# Designing a minibinder for a bacterial homeodomain protein

The target is a bacterial protein containing a phBC6A51-type homeodomain, and the sequence used here may be just one domain of it. The binding site is a long, mostly helical surface that mixes hydrophobic and polar side chains.

Target sequence: MLNPTILKRQQQQKELLLQQLKKTPIIQIACEKIQLSRATYYRWRKEDTEFQQAIDQALSEGTKLINDLAESQLLTAIRNNKMPAIIFWLKHHHQNYSNKVQISGELKTQNQELSPEQENLMKQALRLAGLPEN

Starting binder, 65 residues: SDDDDLTGGLTEDELASFRELVRAYRAFMQANSVLSRRIKRGEADDEVTNRFGSAWQRFRRAADQ

Co-folded model of the target and the binder:
């Protein structure tokens, strides 16, 4: 039987781990940041069903956050640094955009979202850049 | 004219950078999909979250360059 001080410390460590995983959904890194052994983590995960469920939810939230950041960074990179390749592709592969898409420098402040048509063209450019079809 | 030069607007380095950005993003999306499925099954572990982290770092580097 664990004494009450140890049980309180364990609960505090579980809460710290949840907060880490919501920001960085990488088990090894999150455990290292709070000085928790992986063996203890997996033991807690097996023994405590509420902890297991909270961890999986924190992993899901952290994964969604990173995915949203990746989409935003892709759009920023294309707009600011890789846009010549997209414009080149649009001019030669999409009739609806070859003469209608005009991207000159400071036309407007970008709000970090593309239209559905621009997103489709970007997906086609990703496909044509030599990535596997599946 | 400029419209006839399909590759003349980009250097080999720019094309290579674009291909790496695209490949890194696709690899990240694949790693994200694998991790998401493992989370739903209660089977996420060090290996799958480490692969997600590595794919994320690769993509961040490509997007910065």
């Amino acid at each position: 039987m664990l004494n009450p001080t140890i049980l309180k410390r364990q609960q505090q460590q579980k809460e710290l781990l949840l907060q880490q995983l919501k920001k960085t959904p990488i088990i090894q890194i999150a455990c290292e940041k709070i000085q928790l052994s992986r063996a203890t983590y997996y033991r807690w995960r097996k023994e405590d069903t509420e902890f297991q469920q909270a961890i999986d939810q924190a992993l899901s939230e952290g994964t969604k956050l990173i995915n949203d950041l990746a989409e935003s960074q892709l759009l920023t990179a294309i707009r600011n640094n890789k846009m010549p390749a997209i414009i080149f592709w649009l001019k030669h592969h999409h009739q609806n955009y070859s003469n209608k898409v005009q991207i000159s420098g400071e036309l407007k402040t970008q709000n970090q979202e593309l239209s559905p048509e621009q997103e489709n063209l970007m997906k086609q450019a990703l496909r044509l850049a030599g990535l596997p079809e599946n | 004219s400029d419209d006839d030069d399909l590759t003349g607007g980009l250097t080999e380095d720019e094309l290579a950078s674009f291909r790496e950005l695209v490949r890194a993003y696709r690899a990240f999306m694949q790693a994200n999909s694998v991790l998401s499925r493992r989370i739903k099954r209660g089977e996420a572990d060090d290996e799958v979250t480490n692969r997600f982290g590595s794919a994320w770092q690769r993509f961040r580097r490509a997007a910065d360059q």

All structures and outcomes here are computed, not measured, so the predicted effects on binding may be mistaken.

The binder initially meets the target through its second and third helices and the turn between them. Each trial makes a few swaps in the parent sequence, meaning the best design so far. Residues belong to the binder unless identified as the target's.

## Along helices 2 and 3

Trial 1. True or false: D4S + L35Q changes predicted binding very little compared with the parent sequence?

Result: False; predicted binding improves. Leu35 in helix 2 only grazes the target's Pro25 and Thr63, whereas Gln35 hydrogen-bonds to the backbone of the first and also to the second. Position 4 in helix 1 has no lasting contact either way. The amide's new bonds are the likelier explanation, though neither swap is tested alone. Both carry forward.

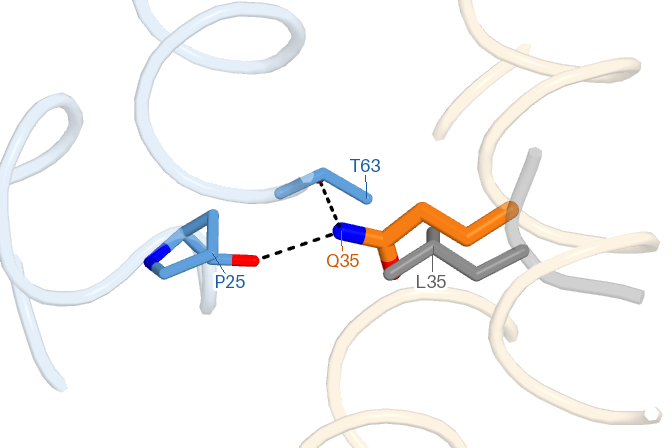
L35Q beside the target's Pro25 and Thr63, with the old side chain gray, the new one orange and target residues blue. In every panel, a dashed line is a polar contact in that particular model; the text follows the consensus of the predictions, so the two can differ.

Trial 2. How does W56R + F59L + A63M stack up against the parent sequence?

Result: Far behind in predicted binding. In helix 3, Trp56 rests on the target's Ile66, Leu69 and Ala70, Phe59 covers its Ala70, Gln73 and Leu74, and Ala63 brushes its Gln73. The variant has no reliable placement. Removing two aromatic rings and bringing a charge to this largely hydrophobic patch may be responsible.

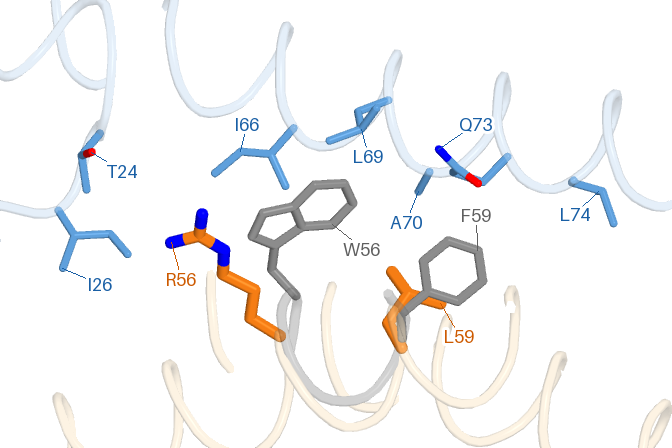
W56R + F59L near the target's Ile66, Leu69, Ala70, Gln73 and Leu74.

Trial 3. What does Y25H + T49S do to the interaction?

Result: It is predicted to loosen it greatly. Tyr25 in helix 2 leans on the target's Leu74, while His25 merely skims its Tyr97. Thr49 in helix 3 contacts the target's Ile26 and Ile27 and hydrogen-bonds to the latter's backbone; Ser49 holds neither, perhaps for want of threonine's methyl group. The binder shifts, and Phe18, Leu21 and Phe59 also lose contacts.

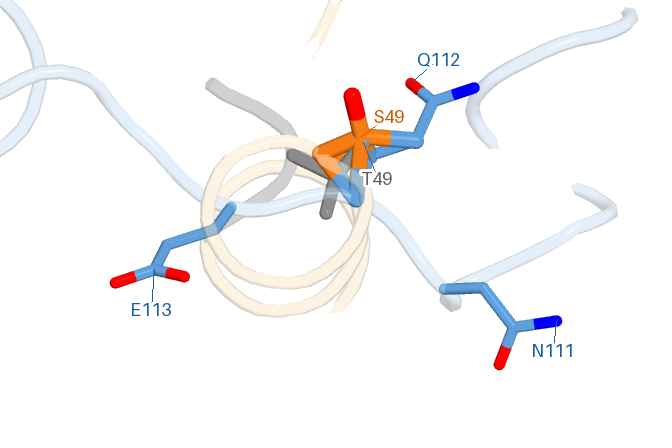
T49S, with the old binder overlaid on the new pose, near the target's Asn111, Gln112 and Glu113.

## The turn and the flanking helices

Trial 4. Does R19M + I39Y + G42Y help or hurt?

Result: It hurts predicted binding badly. Arg19 has no stable partner, but Ile39 in helix 2 fits against the target's Asp56, Leu59 and Ser60, and the backbone of Gly42 in the turn hydrogen-bonds to its Arg45. No convincing complex emerges. Two bulky tyrosines may crowd this end of the interface.

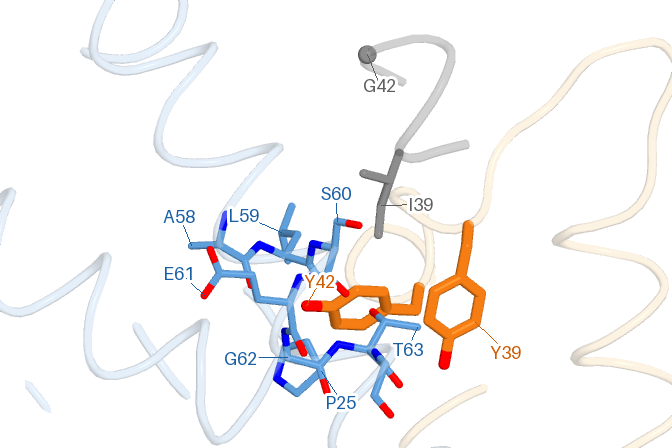
I39Y + G42Y overlaid on the earlier pose, near the target's Pro25, Leu59, Ser60 and Thr63.

Trial 5. Is D46M + N50V + F59L a gain-of-affinity change?

Result: No, predicted affinity falls steeply. In helix 3, Asp46 forms a salt bridge with the target's Arg38 and hydrogen bonds with its Tyr42, while Asn50 hydrogen-bonds to its Gln28. Methionine and valine cannot reproduce those side-chain bonds, and the Phe59 ring goes too. With the variant's position unresolved, the costs cannot be separated.

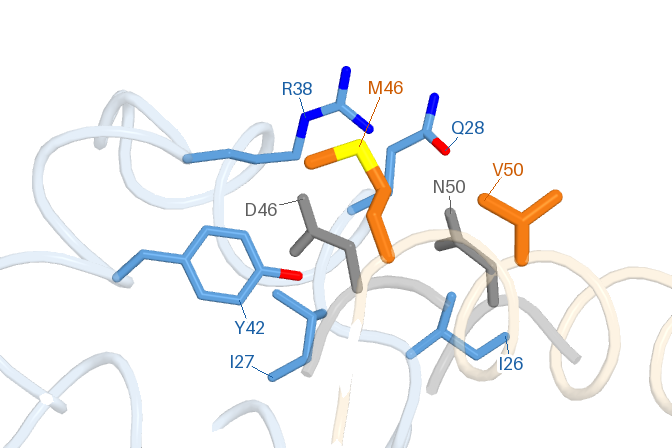
D46M + N50V near the target's Gln28, Arg38 and Tyr42.

Trial 6. True or false: R19Y + R23N makes little difference to predicted binding?

Result: True. Neither helix 2 position keeps a contact with the target, before or after, which may explain the tolerance. The binder does move: Thr7 and Leu10 reach the target's Trp89, and Phe18 gains its Ile86 while losing Ala129. The parent sequence stays.

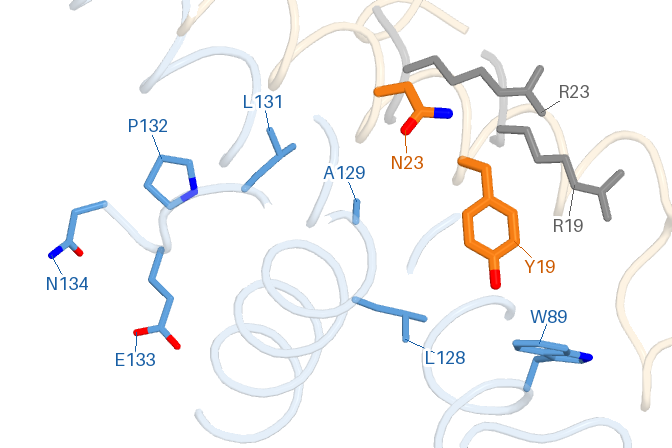
R19Y + R23N with the target's Trp89, Leu128 and Ala129.

## The aromatic face and its neighbors

Trial 7. Where does F18Y + Y25L + N50M stand against the parent sequence?

Result: Well behind it, by a large predicted margin. Phe18 in helix 2 sits on the target's Pro84 and Ala129, Tyr25 meets its Leu74, and Asn50 bonds to its Gln28. The variant cannot be placed with confidence. Losing the ring at 25 or the amide at 50 could matter, but no single swap can be blamed.

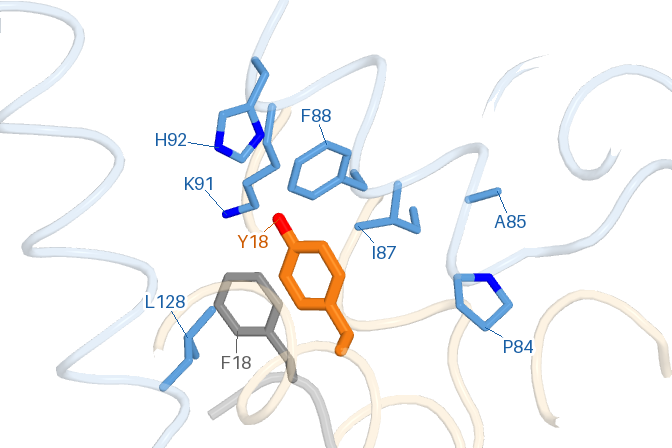
F18Y near the target's Pro84, Ile87, Phe88, Lys91 and His92.

Trial 8. What happens to the interaction with V22T + F28L?

Result: It loosens sharply in the prediction. In helix 2, Thr22 keeps Val22's contact with the target's Phe88. Phe28 spans the target's Ile66, Asn67 and Ala70, but Leu28 reaches only Ile66, suggesting that the broad ring fills this spot better. The binder moves, gaining contacts through Leu10 and Glu14 but losing others through Phe18, Tyr25 and Asn32.

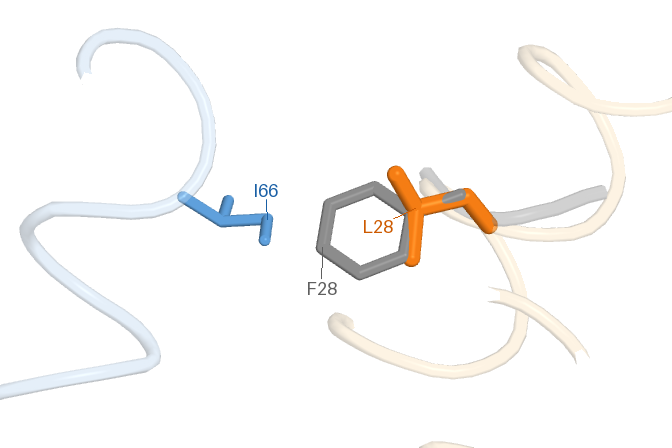
F28L beside the target's Ile66, with the old binder overlaid on the new pose.

Trial 9. Does L6H + T49A help or hurt?

Result: It hurts, with a large predicted loss and no dependable pose. Leu6 in helix 1 hardly meets the target's Gln124, whereas Thr49 both packs and hydrogen-bonds at its Ile26 and Ile27. Alanine lacks threonine's branch and hydroxyl. Together with trial 3, this suggests that shrinking position 49 is costly, though neither trial isolates it.

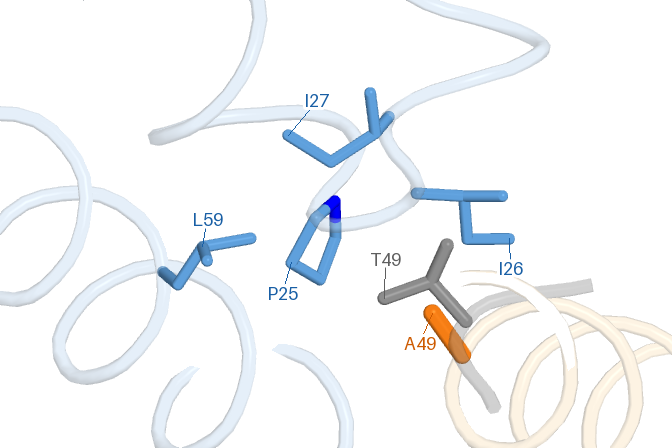
T49A near the target's Pro25, Ile26, Ile27 and Leu59.

Trial 10. Does R19S + D45S + F59Y gain affinity?

Result: No, expected affinity is much lower. Position 19 still has no steady contact, and position 45 in the turn still grazes the target's Ile27 and Tyr42. Tyr59 adds a hydrogen bond to the backbone of the target's Ala70 but gives up Phe59's packing on its Gln73 and Leu74. As the binder shifts, Leu21 and Tyr25 also leave that leucine. One new hydrogen bond may not repay the lost packing.

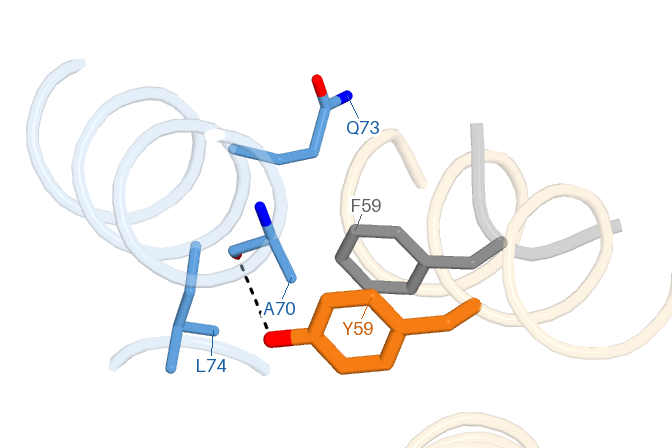
F59Y near the target's Ala70, Gln73 and Leu74.

Trial 11. True or false: F18M + A44R leaves predicted binding nearly unchanged?

Result: False; predicted binding deteriorates severely, and no clear pose is found. Flexible methionine replaces the ring lying on the target's Pro84 and Ala129. In the turn, a long, charged arginine replaces an alanine that just brushes the target's Ile27 and Leu59. Either could disturb the fit.

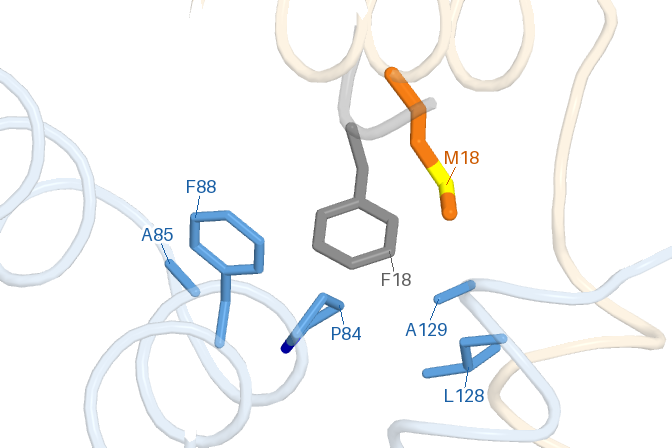
F18M overlaid on the earlier pose, near the target's Pro84, Phe88 and Ala129.

## Packing and hydrogen bonds across the site

Trial 12. How does N32Q + D64T compare with the parent sequence?

Result: It trails far behind in predicted binding. Asn32 in helix 2 lies against the target's Asn67; after the binder shifts, Gln32 has only a glancing contact with its Ser104. Position 64 in helix 3 has no lasting partner in either form. Glutamine's extra carbon may be too much for the space.

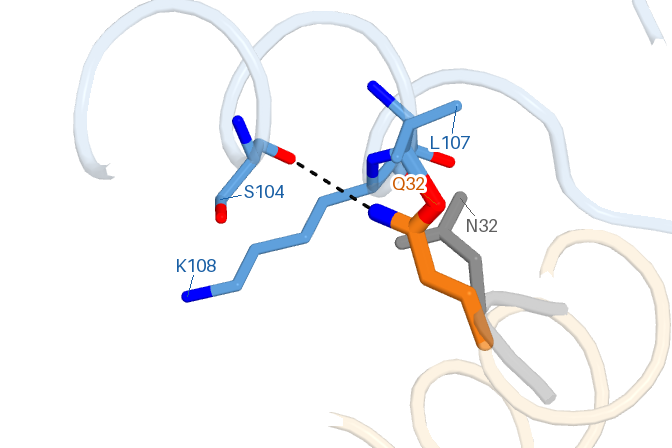
N32Q, with the old binder overlaid on the new pose, near the target's Ser104, Leu107 and Lys108.

Trial 13. What does F18Y + W56F do to the interaction?

Result: It is expected to weaken it drastically, with no trustworthy pose. The swaps add a hydroxyl to the ring on the target's Pro84 and Ala129 and shrink the one on its Ile66, Leu69 and Ala70. As in trial 2, losing tryptophan's broad surface is a plausible cause, but an unproven one.

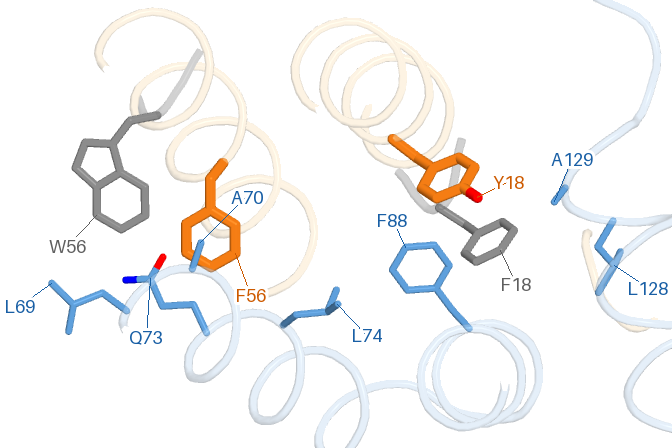
F18Y + W56F overlaid on the earlier pose, near the target's Leu69, Ala70, Phe88 and Ala129.

Trial 14. Is S36M + G42A a help or a hindrance?

Result: A major hindrance to predicted binding; the variant finds no definite placement. Ser36 in helix 2 only skims the target's Thr63, and methionine may not fit there. Gly42 bonds to the target's Arg45 through its backbone, and since both tyrosine and alanine appear in poor variants, the turn may need a shape that glycine adopts most easily.

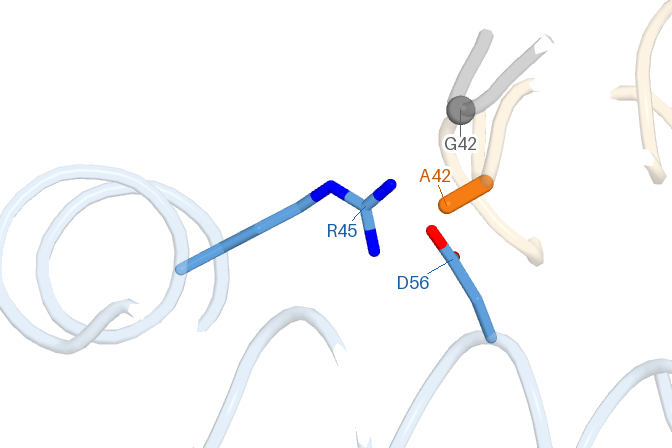
G42A overlaid on the earlier pose, near the target's Arg45 and Asp56.

Trial 15. Is F18Y + Y25H + N32S a gain-of-affinity change?

Result: Yes, predicted affinity improves. Phe18 contacts the target's Pro84 and Ala129, whereas Tyr18 packs against its Pro84, Ile87, Phe88 and Lys91 and hydrogen-bonds to its His92. His25 trades the target's Leu74 for Phe88 and Tyr97, hydrogen-bonding to the latter. Small Ser32 hydrogen-bonds to the target's Asn67, where Asn32 simply packs. In the shifted pose, Asp3 gains a salt bridge with the target's Lys91, Leu10 reaches its Ile87 and Glu14 its Pro84.

F18Y and Y25H both appear in earlier, much poorer variants, so their value seems to depend on the accompanying swaps. All three changes carry forward.

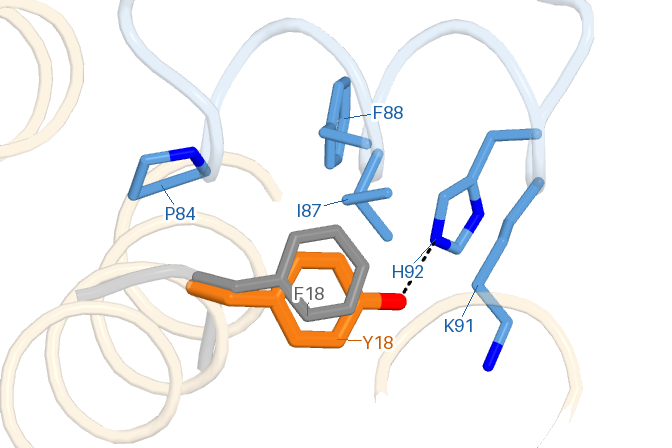
F18Y, with the old binder overlaid on the new pose, near the target's Pro84, Ile87, Phe88, Lys91 and His92.

Trial 16. True or false: L10M + Q35Y + R60S barely alters predicted binding?

Result: False; it declines steeply, and the pose becomes uncertain. In the parent sequence, loop residue Leu10 rests on the target's Ile87, Gln35 bonds to its Pro25 and Thr63, and the Arg60 backbone in helix 3 bonds to its Gln73. A rigid tyrosine probably cannot copy glutamine's two bonds, though the other swaps may contribute.

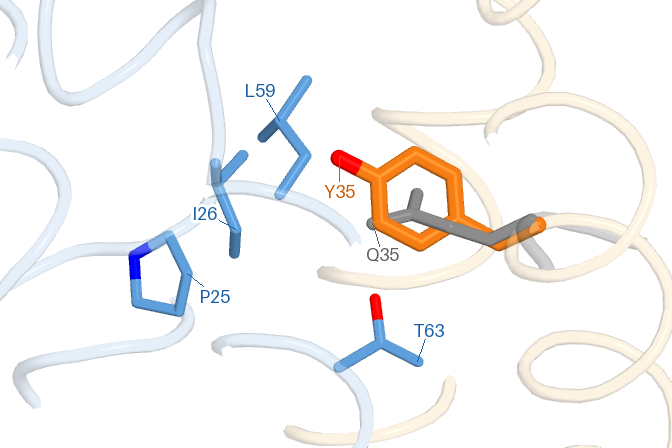
Q35Y near the target's Pro25, Ile26, Leu59 and Thr63.

Trial 17. How does A44P + F52M stack up against the parent sequence?

Result: Far behind in the prediction, without a credible pose. Ala44 lightly touches the target's Ile27 and Leu59, and proline may strain the turn. Phe52 in helix 3 nestles against the target's Pro25, Thr63 and Ile66, a space methionine may fill less well.

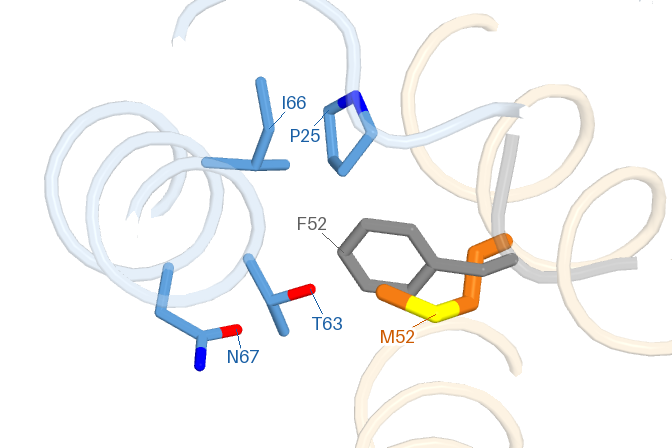
F52M overlaid on the earlier pose, near the target's Pro25, Thr63, Ile66 and Asn67.

## What the target wants

The best design comes from trial 15 and carries D4S + F18Y + Y25H + N32S + L35Q. It is predicted to bind far better than the start, with a confidently modelled interface.

Final sequence: SDDSDLTGGLTEDELASYRELVRAHRAFMQASSVQSRRIKRGEADDEVTNRFGSAWQRFRRAADQ

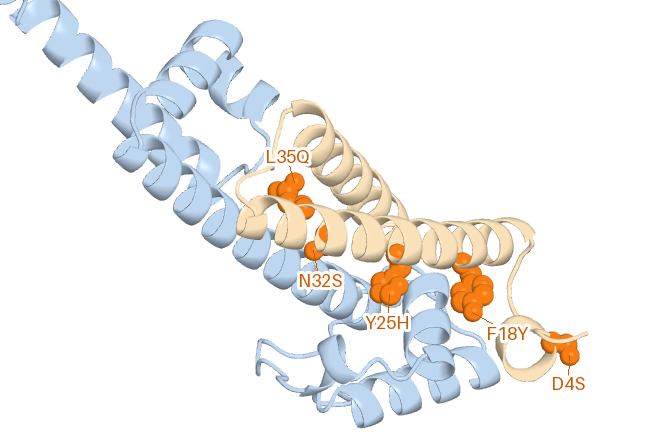
The final complex, with the target pale blue, the binder pale orange and side chains that differ from the start as orange spheres.

Because every trial combines swaps, advice on single positions is inference. The predictions favor an aromatic center, with Phe28, Phe52, Trp56 and Phe59 covering the target's surface around Ile66 and Ala70. Beside it, they favor rings that can also hydrogen-bond: Tyr18 and His25 around the target's Phe88, in combination with a small, polar Ser32 facing its Asn67.

Toward the turn, they favor Gln35 for the target's Pro25 and Thr63, branched side chains at Ile39 and Thr49, and glycine at 42. Acidic Asp46 suits the target's Arg38 and Tyr42, and the Asn50 amide suits its Gln28.

Positions 19 and 23 appear to leave some freedom. The predictions argue against shrinking the central rings or Thr49, crowding or stiffening the turn, replacing bonded polar side chains with hydrophobic ones, and buying a hydrogen bond at the price of packing.